The target was a type II toxin-antitoxin system HicA family toxin from Olivibacter sp. SDN3, or possibly one domain of it.

Target sequence: MLPFTQNTLDKLEALFKRMGYKVRYEKGNFRTGSCMLQSSKVIVVNRFSNIEVKINSLLDLLKTIDPDTSKLDEKQKQFYYTIKQTL

Starting nanobody, numbered sequentially along the chain: QVQLQESGGGLVQAGGSLRLSCAASGRTSSLFAVGWFRQAPGKEREFVATVLWDSGLTVYADFVKGRFTLSRDNAKNMVYLQMNSLKPEDTAVYYCGATRKPGYVDAPANYDYWGQGTQVTVSS

Predicted structure:
């Protein structure tokens, strides 16, 4: 289980950026969510959600896509595959 | 089992406004996103705007440029698209789509539920 820390969020953001995504934070309401835009390869994150919700929404996105992992370094590959194996 | 019903289309002069409505019924509690797409004759279905169902986070296509505003009425399971400063190039059939799956919200292929569409025609 990943810790709900800024370090975990930073690692997730770096993972998505290495796979070619831009991460953009936008205003949302009370509950959080994240989504992706295919046309611009942008991940949109609700800026007002707490750290746990930000992390979980990014994990949900990661689990539902089959991204290009070819540019990940070895630590990032291990991180990615650990995430995919947990559920 | 979600049904979507669009309404509010019609004929309007350039510079005018329309408000489209999408009524969602059925099992709506687990939806991820509800979005608006449009399709002009001979073209592919094009992303306009979407709202994340839980958070109300809205995302717009670049061509919208502040002319359209998406909103949701949770009590009525309604999604509205307020279209202002309409141009002839906005002429299209507008579709409401819904999906339960996190992911790309601007890809029509990720949406499993569609309404019948409502025609918007903008004359010069």
């Amino acid at each position: 289980m990943l810790p709900f820390t800024q370090n975990t969020l930073d690692k997730l953001e770096a993972l998505f950026k290495r796979m070619g995504y831009k991460v953009r934070y936008e205003k949302g309401n009370f509950r959080t969510g994240s989504c992706m835009l295919q046309s611009s390869k942008v991940i949109v994150v609700n800026r007002f959600s707490n750290i746990e919700v930000k992390i979980n929404s990014l994990l949900d996105l990661l689990k539902t896509i089959d991204p290009d992992t070819s540019k990940l370094d070895e630590k990032q590959k291990q991180f990615y595959y650990t995430i995919k194996q947990t559920l | 089992q979600v049904q979507l019903q669009e309404s509010g289309g019609g004929l309007v002069q350039a510079g005018g406004s329309l408000r489209l409505s999408c009524a969602a019924s059925g099992r709506t509690s687990s939806l991820f996103a509800v979005g608006w797409f449009r399709q002009a004759p001979g073209k592919e279905r094009e992303f306009v705007a979407t709202v994340l169902w839980d958070s109300g986070l809205t995302v717009y296509a670049d061509f919208v440029k502040g002319r359209f505003t998406l909103s949701r009425d949770n009590a009525k399971n309604m999604v509205y698209l307020q279209m202002n400063s309409l141009k002839p190039e906005d002429t299209a059939v507008y579709y409401c789509g819904a999906t339960r799956k996190p992911g790309y919200v601007d890809a029509p292929a990720n949406y499993d539920y569609w309404g019948q569409g409502t025609q918007v025609t903008v004359s010069s």

All structures and binding outcomes described here were computed, and none was measured.

The first variant changed the binder's phenylalanine 32 to valine in CDR1 and glycine 56 to asparagine in CDR2. Phe32 had rested against the target's Cys35, while Gly56 only grazed its Asn29. Predicted binding was weaker than for the starting design, which remained the incumbent. The variant could not be placed reliably on the target. Valine may have been too short to replace the ring, although the two mutations could not be judged separately.

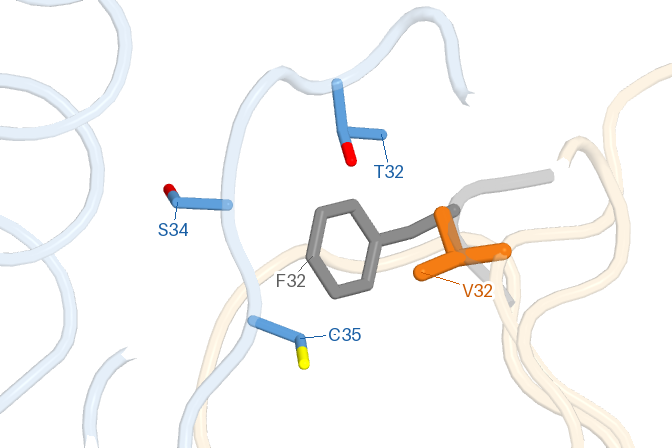
Phenylalanine 32 to valine near target Thr32, Ser34 and Cys35, with the old side chain gray, the new one orange and the target's residues blue. Throughout, dashed lines are the polar contacts of just the one model drawn; the text counts only contacts that most of the models share.

The second variant combined leucine 57 to phenylalanine in CDR2 with tyrosine 104 to arginine in CDR3. Leu57 had lain against the target's Glu26, Gly28 and Val44. Tyr104 had hydrogen-bonded to target Tyr21 and packed against that residue, Met36, Leu37, Gln38 and Ile65. Relative to the incumbent, this variant was predicted to bind worse. Its position was uncertain, but a charged arginine seemed a poor match for the largely nonpolar surroundings of the tyrosine.

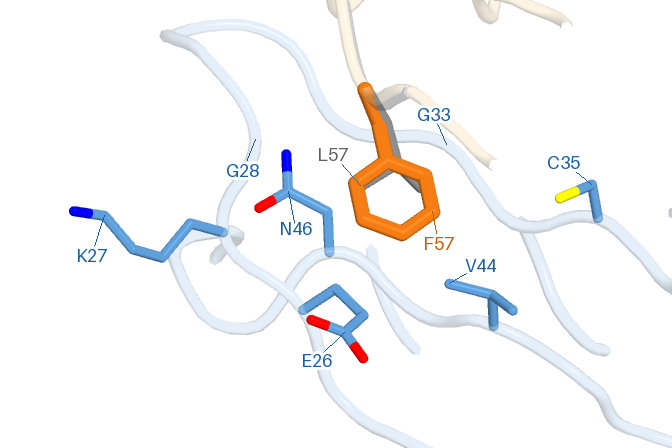
Leucine 57 to phenylalanine, laid onto the earlier design's pose, near target Glu26, Gly28 and Val44.

Glycine 56 to glutamine was tested alone, at the binder position that just brushed target Asn29. The variant looked like neither a better nor a worse binder in the prediction, and was not kept. Glutamine touched Asn29 just as lightly, while the binder's Ser55 gained a backbone hydrogen bond with target Thr32. Position 56 apparently had room for a side chain.

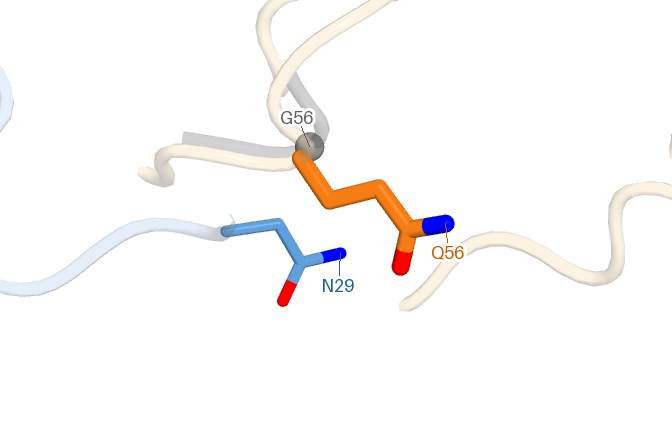
Glycine 56 to glutamine beside target Asn29.

Serine 55 to methionine was paired with leucine 57 to valine. Ser55 had shared a backbone hydrogen bond with target Asn29 and leaned on Arg31 and Thr32, while Leu57 reached the target's Glu26, Gly28 and Val44. The computed effect on binding was unfavorable, and no dependable complex emerged. Methionine may have crowded the target loop, or valine may have fallen short of the surface leucine had covered.

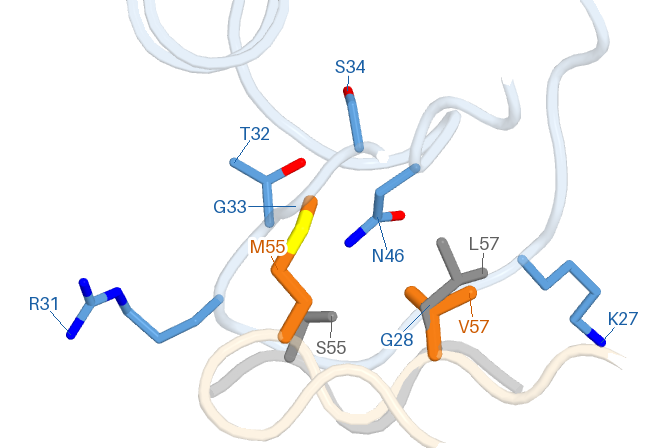
Serine 55 to methionine and leucine 57 to valine, laid onto the earlier design's pose, near target Gly28, Arg31 and Thr32.

Leucine 52 to tyrosine in CDR2 came with glycine 56 to asparagine. Leu52 had sat on the target's Gly33, Ser34 and Cys35, and Gly56 at the fringe near its Asn29. Against the incumbent, predicted binding was weaker, and the binding geometry was unresolved. Since position 56 had tolerated glutamine, the likelier cause was a bulky ring where leucine had lain close to the target's main chain.

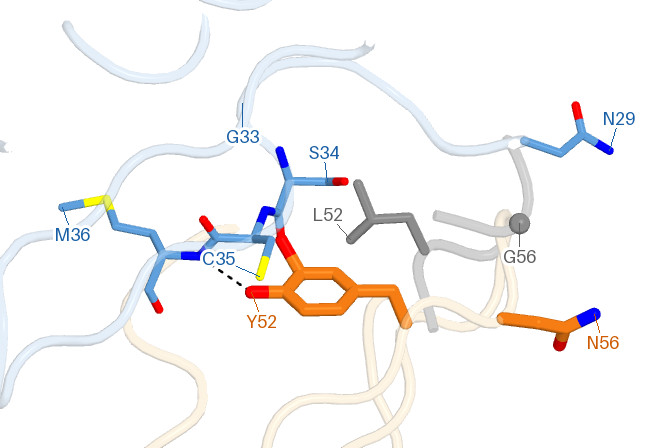
Leucine 52 to tyrosine and glycine 56 to asparagine near target Asn29, Gly33, Ser34 and Cys35.

Tyrosine 104 to histidine altered only the CDR3 residue that hydrogen-bonded to target Tyr21 and nestled among Met36, Leu37, Gln38 and Ile65. This variant was expected to bind worse than the incumbent, and its contacts could not be assigned with confidence. The result isolated position 104 as sensitive. The smaller, more polar histidine presumably could not both fill the site and reach Tyr21.

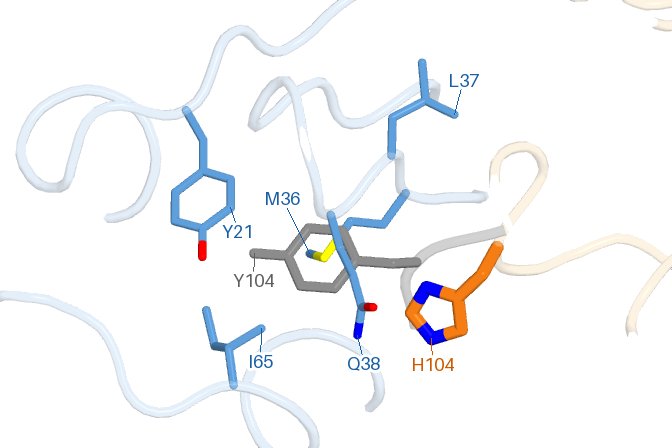
Tyrosine 104 to histidine among target Tyr21, Met36, Leu37, Gln38 and Ile65.

The next variant carried leucine 57 to serine and tyrosine 104 to tryptophan, replacing the side chains that met the target's Glu26, Gly28 and Val44 and its patch around Tyr21. It looked like a worse binder in the calculation, with no trustworthy placement. Serine offered little nonpolar surface, and tryptophan lacked the tyrosine hydroxyl, so either could have been responsible.

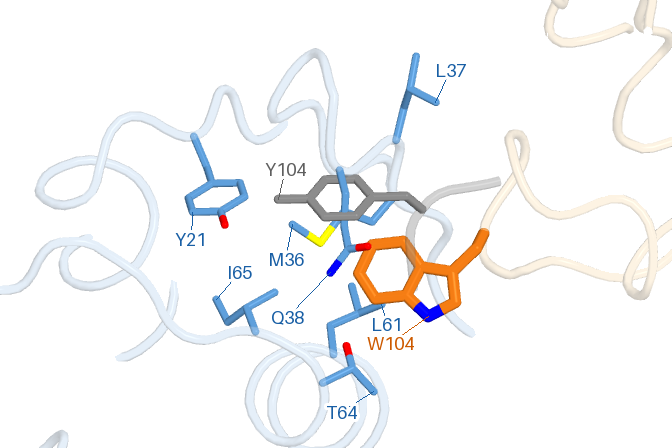
Tyrosine 104 to tryptophan near target Tyr21, Met36, Leu37 and Ile65.

Phenylalanine 32 to histidine was combined with glycine 103 to tyrosine. Phe32 had touched target Cys35, and Gly103 in CDR3 had formed a backbone-to-backbone hydrogen bond with target Met36. The predicted effect was unfavorable, and the complex was poorly defined. Glycine permits a close approach between main chains, which a tyrosine could have obstructed, though histidine's contribution remained unknown.

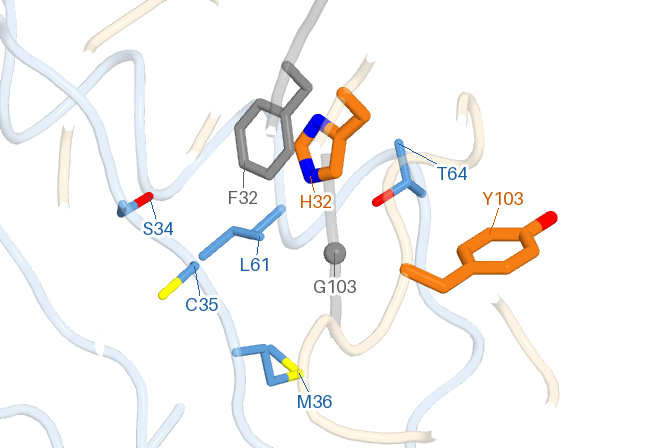
Glycine 103 to tyrosine and phenylalanine 32 to histidine near target Ser34, Cys35, Met36 and Leu61.

Valine 59 to threonine changed a single CDR2 residue that had packed against the target's Cys35 and Val44. Binding was predicted to be weaker than the incumbent's, and the variant found no convincing position. Threonine has nearly the shape of valine but exchanges a methyl group for a hydroxyl, suggesting that this spot needed a nonpolar partner.

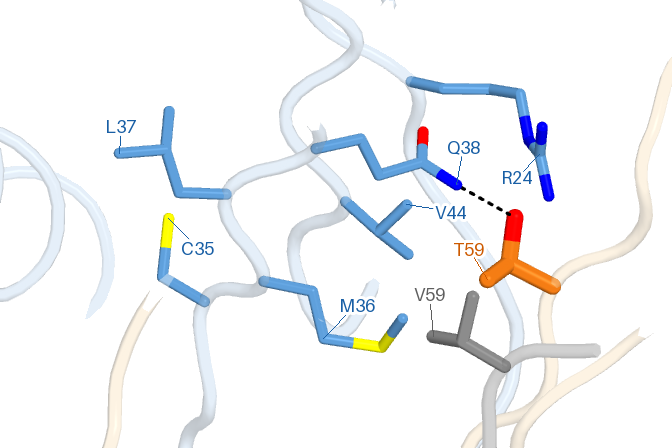
Valine 59 to threonine near target Cys35, Leu37 and Val44.

Phenylalanine 32 to tyrosine was introduced with tyrosine 104 to arginine. The original rings had contacted target Cys35 and the patch around target Tyr21, respectively. Relative to the incumbent, this variant was predicted to bind worse, and no contacts could be trusted. Given the histidine result, losing Tyr104 was a plausible cause.

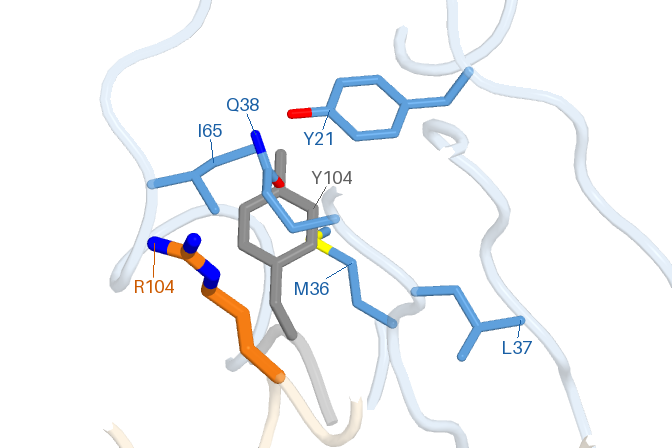
Tyrosine 104 to arginine near target Tyr21, Met36, Gln38 and Ile65.

Leucine 52 to glutamate accompanied aspartate 106 to phenylalanine. Leu52 had covered the target's Gly33 to Cys35, while Asp106 in CDR3 had lain against target Leu37 and Gln38 and hydrogen-bonded to the backbone of Gln38 and Ser39 and to the Ser39 side chain. As modelled, the variant looked like a worse binder, and its orientation was uncertain. Phenylalanine could not supply those side-chain hydrogen bonds, and glutamate may have put a charge where it had no partner.

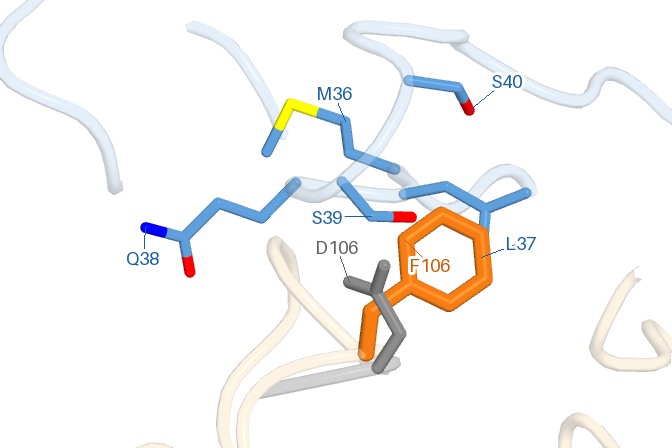
Aspartate 106 to phenylalanine, laid onto the earlier design's pose, near target Leu37, Gln38 and Ser39.

Phenylalanine 32 to tyrosine was then tested alone, adding a hydroxyl to the ring that rested on target Cys35. The predicted effect was favorable, and this variant became the incumbent. Tyr32 hydrogen-bonded to the backbone of target Ser34 in place of the earlier packing, and the binder's Ser55 lost its contact with target Arg31. The hydroxyl probably supplied a partner for the target's main chain, a benefit apparently masked earlier by arginine at 104.

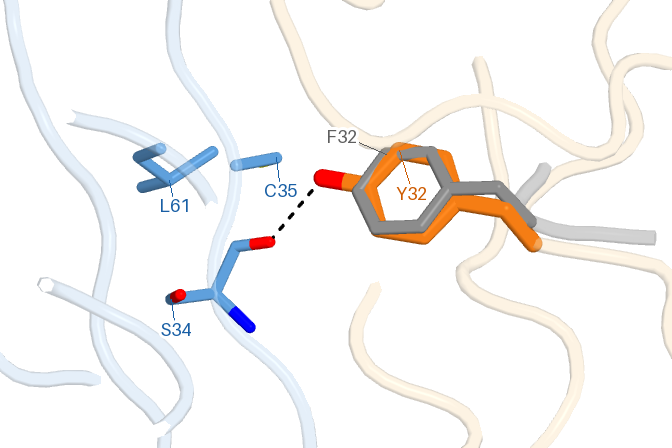
Phenylalanine 32 to tyrosine near target Ser34, Cys35 and Leu61.

On this background, tyrosine 32 to asparagine was combined with serine 55 to arginine. Tyr32 had bonded to the backbone of target Ser34, and Ser55 to target Asn29 and the backbone of Thr32. Predicted binding was far weaker than the incumbent's, with no reliable arrangement of the two proteins. Asparagine was probably too short to reach Ser34, and arginine may have been too large for the place serine held.

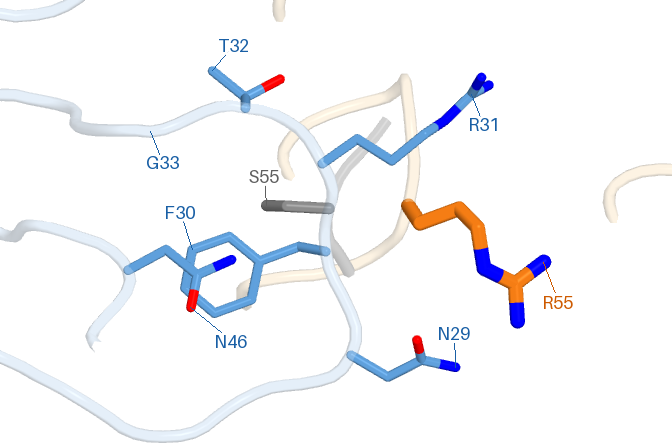
Serine 55 to arginine near target Asn29, Arg31 and Thr32.

Glycine 56 to aspartate was paired with proline 102 to valine in CDR3. Gly56 had skimmed target Asn29, and Pro102 had leaned on Asp60 in a target helix. This variant was predicted to bind better than the incumbent and replaced it. Asp56 still scarcely met Asn29, Val102 still touched Asp60, and the binder's Val59 lost a contact it had by then with target Leu37. These contacts did not explain the gain, and neither mutation could be credited alone.

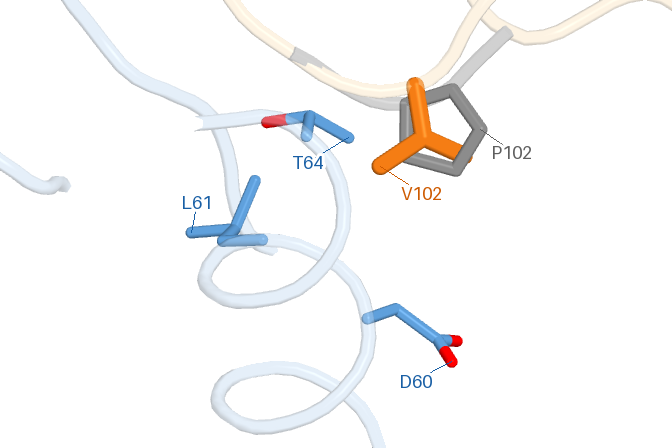
Proline 102 to valine near target Asp60, Leu61 and Thr64.

Leucine 57 to alanine was tested with tyrosine 104 to tryptophan. In the incumbent, Leu57 lay on the target's Glu26 and Val44, while Tyr104 bonded to its Tyr21 and packed against Met36, Leu37 and Gln38. The variant looked like a much worse binder in the prediction and could not be positioned with confidence. As with serine and tryptophan earlier, lost packing at 57 and a poor fit at 104 were both possible causes.

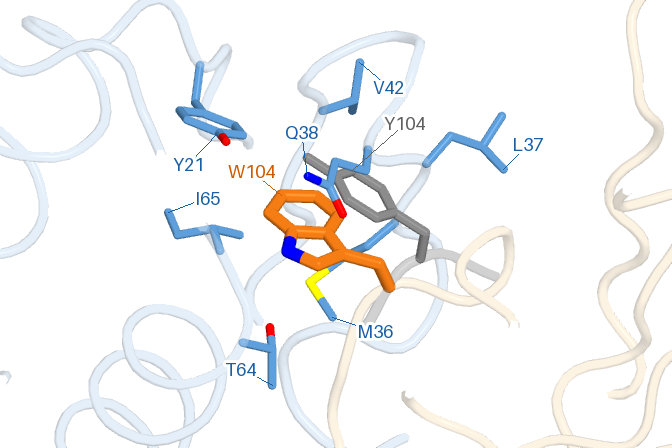
Tyrosine 104 to tryptophan near target Tyr21, Met36, Leu37 and Gln38.

Valine 102 to lysine and glycine 103 to tryptophan changed adjacent binder residues, the first touching target Asp60 and the second bonded through its backbone to target Met36. The computed effect was strongly unfavorable, and no credible complex formed in the model. Lysine might in principle have paired with Asp60, but a large ring at 103 may again have kept the main chains apart.

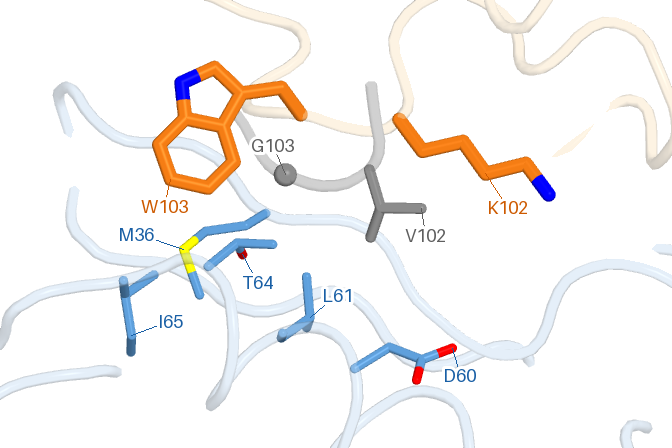
Glycine 103 to tryptophan and valine 102 to lysine near target Met36, Asp60 and Thr64.

Leucine 52 to valine came with aspartate 106 to asparagine. Leu52 had packed along the target's Gly33 to Cys35, and Asp106 had hydrogen-bonded to its Gln38 and Ser39. Against the incumbent, predicted binding was far weaker, and the interface was left undefined. Both mutations were conservative, which suggested that at least one site was exacting, needing either leucine's reach or aspartate's charged hydrogen-bond acceptors.

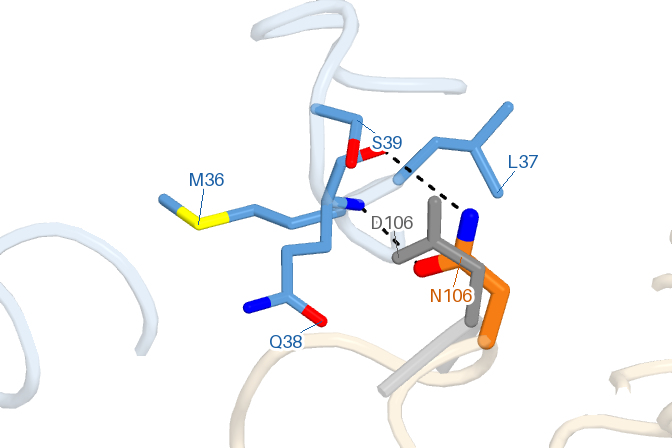
Aspartate 106 to asparagine near target Leu37, Gln38 and Ser39.

Aspartate 54 to lysine in CDR2 was combined with leucine 57 to methionine. Asp54 had formed a salt bridge with target Arg31 and packed against it and Thr32, while Leu57 touched the target's Glu26 and Val44. Relative to the incumbent, this variant was predicted to bind far better, and it was retained. Lys54 gave up the salt bridge, stayed against Thr32 and hydrogen-bonded through its backbone to Asn29, while the binder's Ser55 lost its bond to the Thr32 backbone. Met57 kept leucine's partners and extended to target Lys27, Val45 and Asn46. Its long, flexible chain may have followed this surface better than the shorter or more rigid residues tried there, although the gain could not be divided between the mutations.

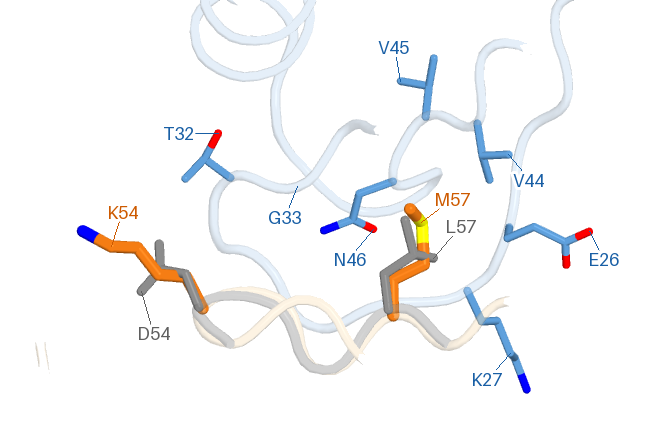
Leucine 57 to methionine and aspartate 54 to lysine near target Glu26, Lys27, Thr32, Val44 and Asn46.

This variant was the best overall, with a confidently modelled interface and predicted binding far better than that of the starting nanobody. It carried phenylalanine 32 to tyrosine, aspartate 54 to lysine, glycine 56 to aspartate, leucine 57 to methionine and proline 102 to valine.

Final sequence: QVQLQESGGGLVQAGGSLRLSCAASGRTSSLYAVGWFRQAPGKEREFVATVLWKSDMTVYADFVKGRFTLSRDNAKNMVYLQMNSLKPEDTAVYYCGATRKVGYVDAPANYDYWGQGTQVTVSS

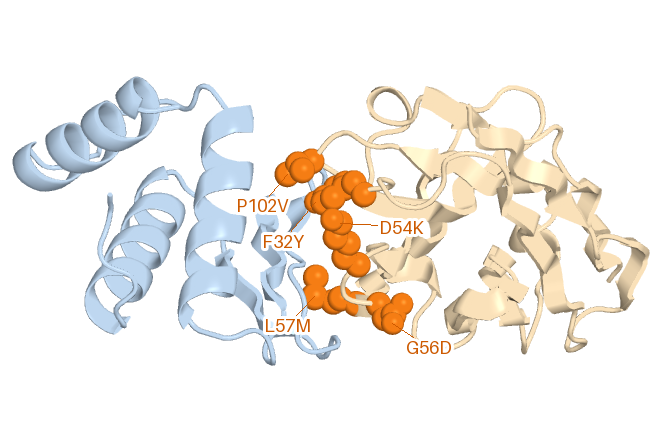
The whole final complex, with the target pale blue, the binder pale orange and the side chains that differ from the start shown as orange spheres.

The predictions favored a binder organized around the target's strand from Ser34 to Leu37. In CDR3, Gly103 and Val105 bonded backbone to backbone with target Met36, Tyr104 supplied a ring for the nonpolar patch and a hydroxyl for target Tyr21, and Asp106 offered hydrogen bonds to target Gln38 and Ser39. In CDR1, tyrosine was preferred to phenylalanine at 32, where it reached the target's Ser34 backbone. Nonpolar side chains covered the neighboring target surface: Leu52 on Gly33 to Cys35, framework Phe47 on Leu37, Val59 on Leu37 and Val44, and Met57 from Glu26 across to Asn46. At the edges, the binder's Lys54, Ser55 and Asp56 all hydrogen-bonded to target Asn29 in the final model, and Val102 rested on target Asp60 and Thr64. The salt bridge to target Arg31 appeared dispensable.

The clearest changes to avoid, each predicted to weaken binding on its own, were histidine at binder position 104 and polar threonine at 59. With less certainty, because they were tested only in pairs, the predictions also disfavored arginine or tryptophan at 104, large rings at 103, long side chains at 55, short ones at 32 or 57, phenylalanine at 57, and replacement of Leu52 or Asp106.